A binder for this site on a winged helix family transcriptional regulator has to deal with charge and grease side by side. The target presents arginines and lysines, which are costly to bury without a partner, close to tryptophan rings and small polar groups that need hydrogen bonds once water is displaced.

The target sequence is: MIKVQEISIDPSTRRAWRAGEEITLSRKEFDLVHALITRAGDIVTRDELMREVWHTSFWTSSKTIDVHLGWVRRKLGDDSRRPHLITTIRGKGLRFEKSSPAA

The starting binder is a 121-residue nanobody: QVQLQESGGGLVQAGGSLRLSCAASGRGFTVYYWGWYRQAPGKERELVATIGSRGETHYADSVRGRFTIARDNAKNTVYLQMNSLNPEDTAVYYCNADVYEPGRGLFDDYWGQGTQVTVSS

Co-folded model of the target and the binder:
Amino acid sequence: MIKVQEISIDPSTRRAWRAGEEITLSRKEFDLVHALITRAGDIVTRDELMREVWHTSFWTSSKTIDVHLGWVRRKLGDDSRRPHLITTIRGKGLRFEKSSPAA
Amino acid sequence: QVQLQESGGGLVQAGGSLRLSCAASGRGFTVYYWGWYRQAPGKERELVATIGSRGETHYADSVRGRFTIARDNAKNTVYLQMNSLNPEDTAVYYCNADVYEPGRGLFDDYWGQGTQVTVSS
Repeated sequence: MIKVQEISIDPSTRRAWRAGEEITLSRKEFDLVHALITRAGDIVTRDELMREVWHTSFWTSSKTIDVHLGWVRRKLGDDSRRPHLITTIRGKGLRFEKSSPAA
Repeated sequence: QVQLQESGGGLVQAGGSLRLSCAASGRGFTVYYWGWYRQAPGKERELVATIGSRGETHYADSVRGRFTIARDNAKNTVYLQMNSLNPEDTAVYYCNADVYEPGRGLFDDYWGQGTQVTVSS
């Protein structure tokens, strides 16, 4: 069980929860969250995400990641304009935040 | 248990066309997301094309304009139309699917066995 902020995941069962309520993530959505949350506070590059979630080093388009990120944000309750869970670091990658920004 | 089966691979002359198919079979499932991958000997696997549940498509730069991905939800089948083939397209092509199984309450990731595409000069 990995918990950061209100999000919990269990990699052994591929289950996820938001503030104690179970949520259903697709396999690629789960793998995206898993890759980010295990490295909370660190930037995970788009190349790393493509290799780990989509199993390829030859894909240079960010469109696939961005589409899945949009779906993940909706399911996690993360606002794409002012996210508190997953931040896009322009030109570098994505970061799962260890704590919410100051309210 | 969901199984994926590719078909349509083979030998083709440069400039030619092939159409790959991949059918999902089993009981009680919905395919959410399809991808086509390819792997040539000695190379890393390349993601070639994807198609989402609403029909949104994306392509690798190496195939854009030449390959078209399409899905037929009634048949649980994804297609890859490959035009203007060149020898660098030679690879084993795999289909991949992100599948929801209501009976298990889970999504799972499935892969086909692969189909060989060989483009001769």

Numbering runs sequentially along each chain and follows no antibody scheme. All structures and binding outcomes here are computed, not measured. Each variant is made from the best design so far, called the baseline, and every swap is in the binder.

## Variant 1: F107N

Against the starting design, F107N loses on predicted affinity. In the binder's CDR3 loop, F107 lies against target T24, L25, S26 and R27. The asparagine variant cannot be placed with confidence, so its contacts are unknown, but a small polar amide probably fails to replace the ring's packing. F107 stays.

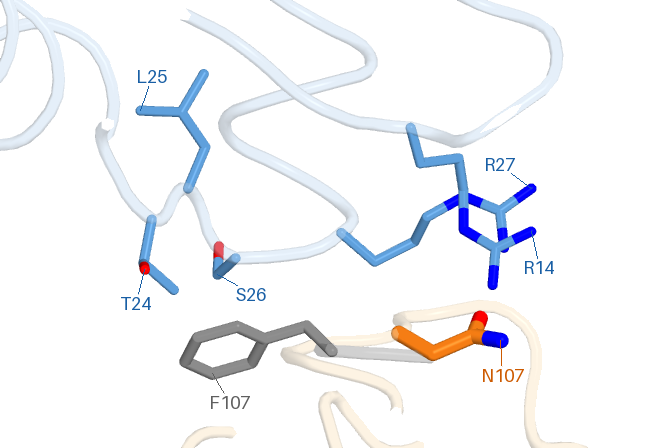
F107N is laid onto the earlier pose, with the old side chain gray, the new one orange, and target R14, T24, L25, S26 and R27 blue. Throughout, dashed lines are the polar contacts of just the one model drawn; the text follows the consensus of the predictions, so the two can differ.

## Variant 2: H58D+Y59G

Judged against the baseline, H58D+Y59G confers improved predicted binding. In CDR2, D58 keeps the histidine's packing against target W59 and K63 and adds hydrogen bonds to the backbone of target K63 and T64. Binder position 59 only grazes target W59, before and after.

Nearby, binder E56 now meets target V67 and the backbone of binder T57 bonds to target K63, while framework residues E44 and R45 lose their hydrogen bonds to the target. A carboxylate is a good acceptor for backbone NH groups, which may explain the gain, though this variant cannot separate the swaps. Both carry forward.

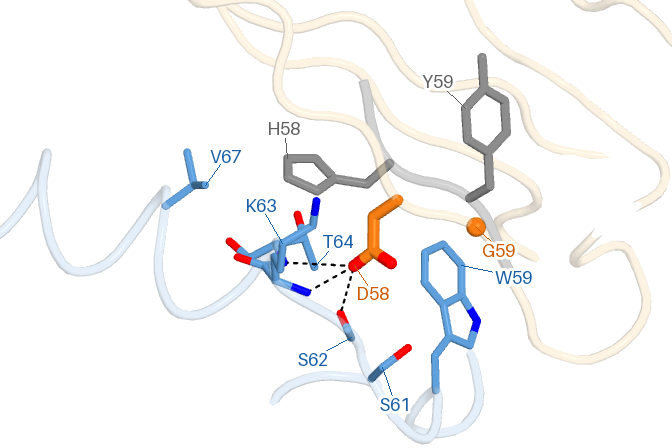
H58D+Y59G is shown with target W59, K63, T64 and V67.

## Variant 3: T57P+D58N

The modelled outcome of T57P+D58N is a large loss of binding. In the baseline, binder T57 bonds through its backbone to target K63, and binder D58 to the backbone of target K63 and T64. No reliable pose emerges for the variant. Proline restricts the backbone and removes its NH, while asparagine removes a charge, so either could disturb this part of CDR2. Neither is kept.

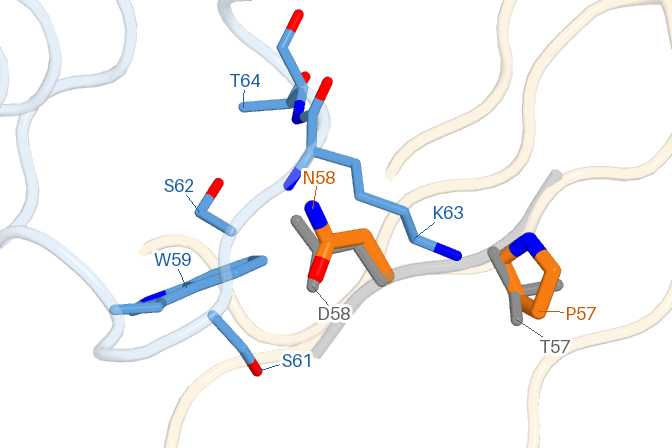
T57P+D58N is overlaid on the earlier pose beside target W59, S61, K63 and T64.

## Variant 4: S53L+F107R

The S53L+F107R variant is predicted to bind much worse. Binder S53 in CDR2 only brushes target W71, whereas binder F107 covers target T24, L25 and S26. The new arrangement is uncertain. Arginine may be unwelcome near target R14 and R27, or leucine may crowd the tryptophan. The baseline stands.

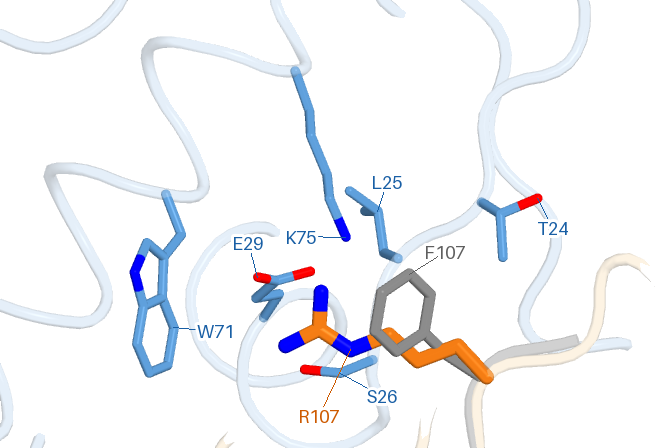
F107R is overlaid on the earlier pose with target T24, L25, S26 and W71.

## Variant 5: S53A+D109L

In the predictions, S53A+D109L appears to compromise binding severely. Binder D109 in CDR3 rests against target R27 and forms a salt bridge with it, which leucine cannot do. That seems a likelier cause than trimming binder S53 at the fringe of target W71, but the swaps come together and yield no dependable pose. Both are dropped.

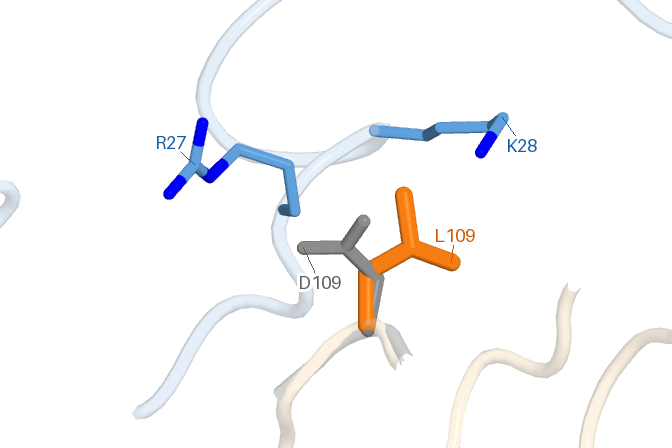
D109L is overlaid on the earlier pose next to target R27 and K28.

## Variant 6: E56W

Against the baseline, E56W wins on predicted affinity by a wide margin. The CDR2 glutamate packs only against target V67, while tryptophan spreads across K63, T64, V67 and H68 on the target helix. Its broad ring plausibly buries more of that surface.

Elsewhere, binder D98 gains hydrogen bonds to target S26 and the backbone of target R27. Binder Y33 trades its contacts with target K28 and W54 for a hydrogen bond to target E29. This variant becomes the baseline.

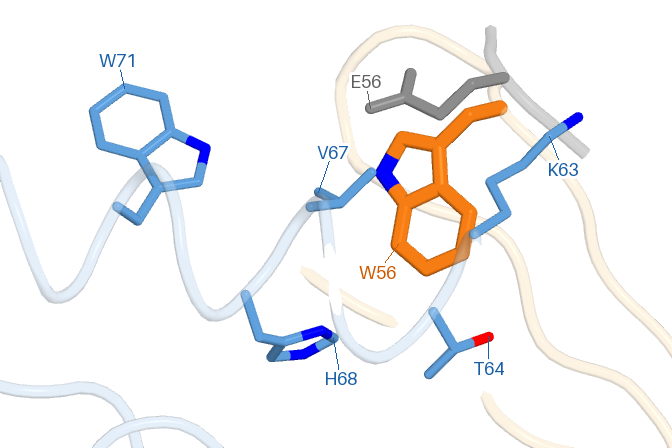
E56W is shown with target K63, T64, V67, H68 and W71.

## Variant 7: Y33K

Compared with the baseline, Y33K confers greatly diminished predicted binding. In CDR1, Y33 bonds to target E29 and leans on target H68. Lysine might seem a natural partner for that glutamate, yet the variant finds no convincing pose. One reading is that a positive charge sits badly so close to target K28. Y33 stays.

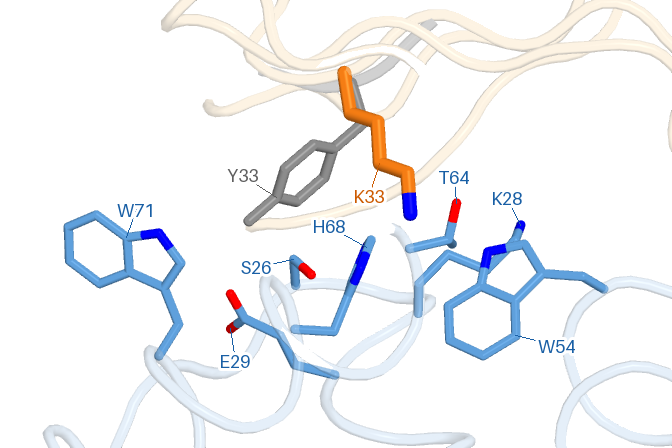
Y33K is overlaid on the earlier pose among target K28, E29, W54, H68 and W71.

## Variant 8: F107D

The computed outcome of F107D is a large loss of binding. Where phenylalanine spans target T24, L25 and S26, aspartate reaches only T24. Binder D98 also loses its packing against target S26 and its bond to the backbone of target R27.

Binder D109 gains a salt bridge to target K28, and binder Y33 switches from target E29 back to K28 and W54, but these changes apparently do not repay the lost packing. A basic neighbourhood need not welcome an acid at every position. The swap is discarded.

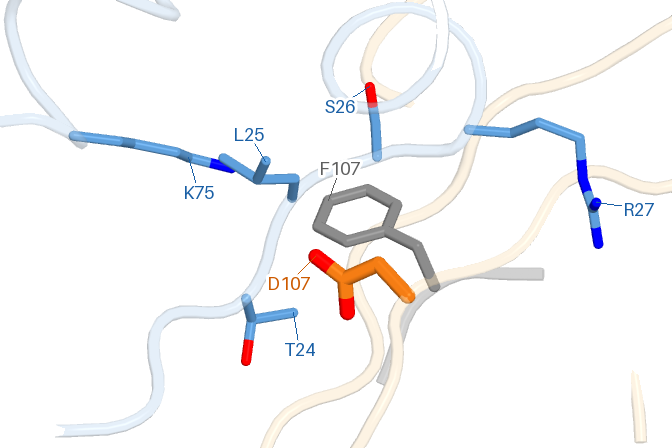
F107D is shown with target T24, L25, S26 and R27.

## Variant 9: D98S+Y100S

With D98S+Y100S, the nanobody is expected to bind much worse. In CDR3, D98 nestles against target S26 and R27, hydrogen bonding to S26 and to the backbone of R27 and K28. Binder Y100 merely skims target T24. The variant's contacts are unresolved, but serine is shorter than aspartate and uncharged, so loss of the D98 network is the likelier explanation. The baseline is unchanged.

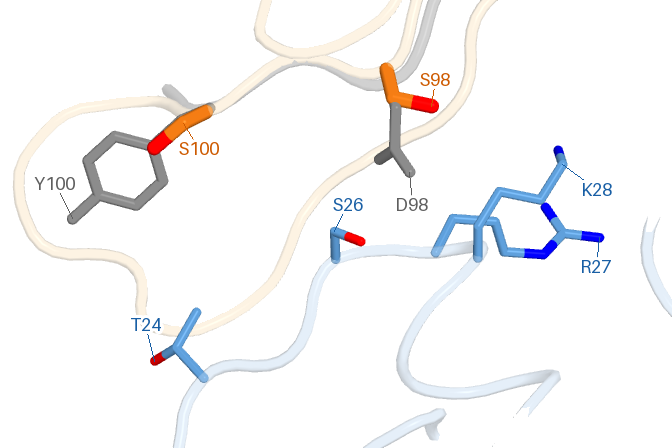
D98S+Y100S is overlaid on the earlier pose beside target T24, S26, R27 and K28.

## Variant 10: Y33L+N96I+G105R+D109N

As modelled, Y33L+N96I+G105R+D109N appears to weaken binding greatly. The swaps remove the groups through which binder Y33 bonds to target E29, binder N96 bonds to target K28, and binder D109 pairs its charge with target R27. They also put a bulky cation at CDR3 position 105, where glycine hardly meets target T24. Without a trustworthy pose, no single swap can be blamed, and none is kept.

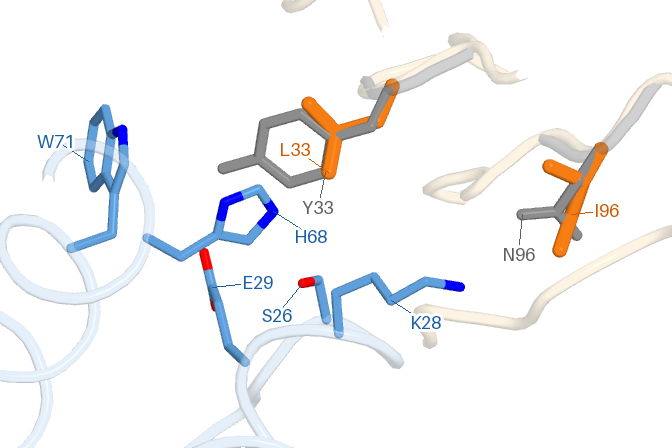
Y33L and N96I are overlaid on the earlier pose with target K28, E29, H68 and W71.

## Variant 11: Y33D+G59I+D98E+F107L

Against the baseline, Y33D+G59I+D98E+F107L loses heavily on predicted affinity. The swaps alter the binder's partners for target E29 and H68 (Y33), S26 to K28 (D98) and T24 to S26 (F107), along with the marginal binder G59. The new contacts cannot be assigned. Glutamate may be too long for the bonds aspartate makes, and leucine may cover less than phenylalanine, but neither effect is isolated. The baseline holds.

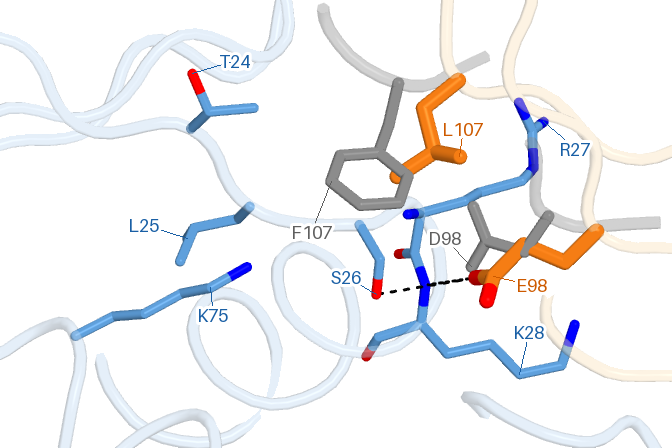
D98E and F107L are shown with target T24, L25, S26, R27 and K28.

## Variant 12: D58S+G59Y

Judged against the baseline, D58S+G59Y confers much weaker predicted binding. By now binder D58 hydrogen bonds to target W59, S61 and T64, including the T64 backbone, while binder G59 makes little contact. The variant has no well-defined pose. A lone hydroxyl probably cannot sustain the carboxylate's network, although this pair alone does not show which swap is responsible. It is set aside.

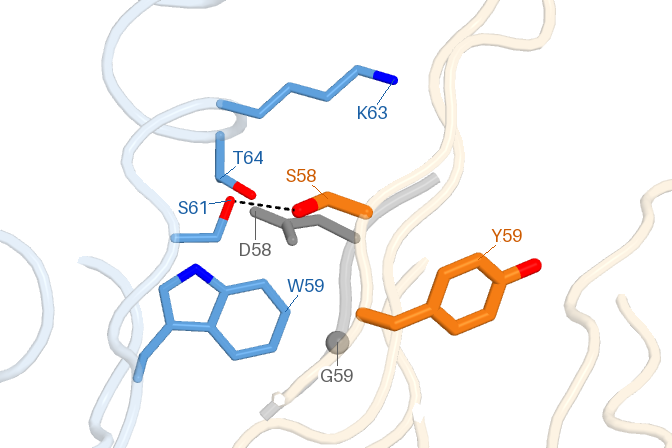
D58S+G59Y is shown with target W59, S61, K63 and T64.

## Variant 13: Y33D+Y100I

The predicted outcome of Y33D+Y100I is no real change in binding. Binder D33 makes a hydrogen bond to target H68, replacing the tyrosine's packing there and its bond to target E29. Binder I100 has no lasting contact, where tyrosine had only a faint one with target T24.

The ring at position 33 thus seems replaceable here, which supports the idea that charge was the trouble with Y33K. The baseline stays as it is.

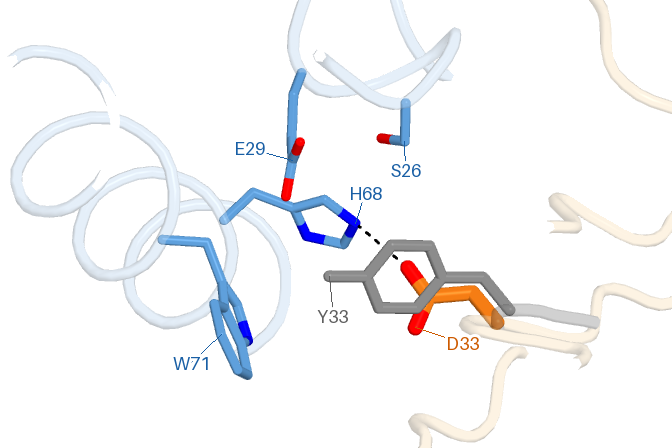
Y33D is shown with target S26, E29, H68 and W71.

## Variant 14: G59Y

The G59Y variant is predicted to bind better. It restores the starting CDR2 tyrosine, which, like glycine, only grazes target W59, so the contacts do not explain the gain. Replacing a flexible glycine may steady the backbone beside binder D58.

The result points to D58S as the damaging swap in variant 12, and suggests that H58D drove the gain in variant 2. Y59 joins the baseline.

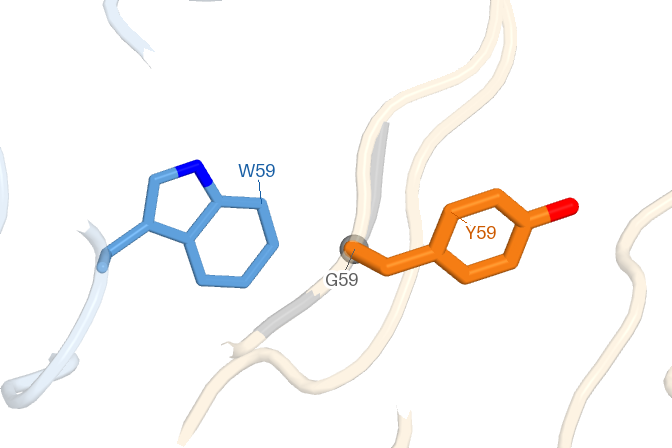
G59Y is shown beside target W59.

## Variant 15: Y32I+W56E+Y100I+F107P

In the predictions, Y32I+W56E+Y100I+F107P appears to boost binding. The pose shifts. In CDR1, I32 packs against target S26 and W71, where tyrosine had no persistent contact. Binder I100 settles onto target T24 and S26, part of the surface that binder F107 had covered. Binder P107 instead lies against target R14 and bonds to it through its backbone.

Binder E56 retains only target V67 from the tryptophan's broad footprint. Binder Y33 gains target W71 and loses E29, binder Y37 bonds to the backbone of target W54, and binder T50 bonds to target T64. Backbone bonds from framework L47 and D61 to target H55 and F58, respectively, disappear.

The isoleucines may make F107 dispensable by taking over its packing, but no swap earns individual credit, and W56E could be a cost that the others outweigh. All four carry forward.

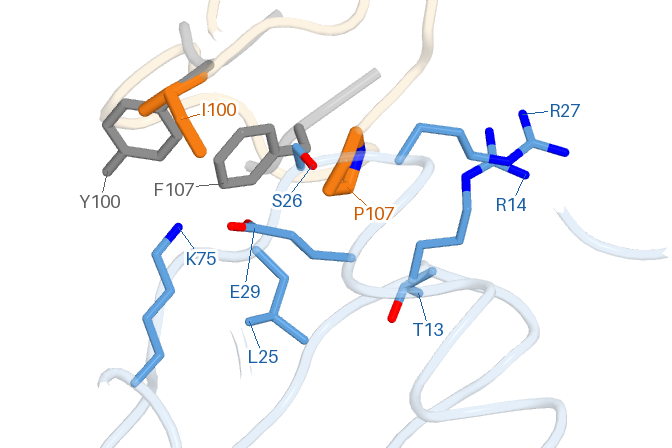
F107P and Y100I are shown with the old binder laid onto the new pose, near target T13, R14, L25, S26 and R27.

## Variant 16: S53T+D58F

Against the baseline, S53T+D58F loses badly on predicted affinity. Binder S53 scarcely reaches target W71, but binder D58 bonds to target W59, S61 and T64 and packs against W59 and K63. The variant cannot be positioned reliably. Phenylalanine's side chain is bulky and cannot make those bonds, so it is the likelier culprit. Neither swap is kept.

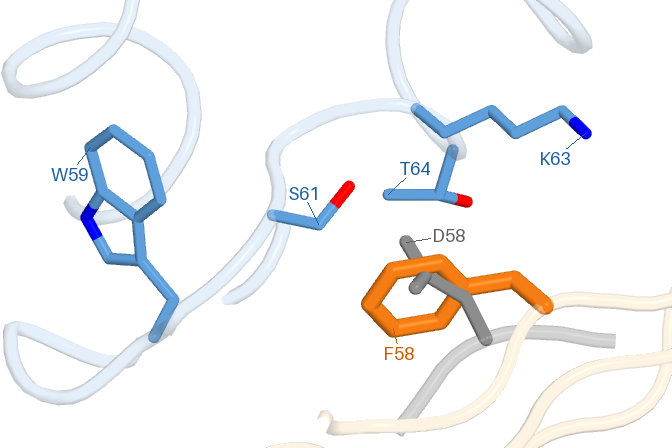
D58F is shown with target W59, S61, K63 and T64.

## What this target wants

The best design is variant 15, which is predicted to bind far better than the start. Because positions 56 and 59 return to their original residues, its net change is Y32I+H58D+Y100I+F107P.

Its sequence is: QVQLQESGGGLVQAGGSLRLSCAASGRGFTVIYWGWYRQAPGKERELVATIGSRGETDYADSVRGRFTIARDNAKNTVYLQMNSLNPEDTAVYYCNADVIEPGRGLPDDYWGQGTQVTVSS

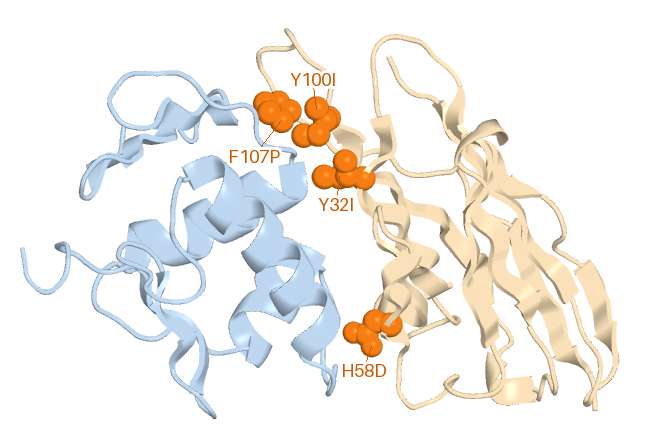
The final complex is shown with the target pale blue, the binder pale orange, and the side chains that differ from the start as orange spheres.

The predictions favor short acidic side chains where they can reach the target's backbone and hydroxyl groups: binder D58 at target W59, S61 and T64, and binder D98 at target S26 to K28. Binder D108 and D109 complement these with salt bridges to target R27 and K28, and binder N96 also bonds to K28. Every variant that replaces D58, N96, D98 or D109 fares far worse in the models, although each carries other swaps too.

Around these polar contacts, the predictions favor nonpolar cover. Target T24 to S26 is served either by binder F107 or, in the shifted pose, by I32 and I100, with P107 moving to target R14. Binder Y33, Y37 and L47 pack against the target's tryptophans. Tryptophan at binder position 56 helps greatly in the earlier pose but is untested in the final one, and tyrosine is preferred to glycine at position 59.

The models argue against lysine at binder position 33, against small polar replacements for F107 that leave its patch uncovered, and against assuming that asparagine, serine or glutamate can stand in for a well-placed aspartate.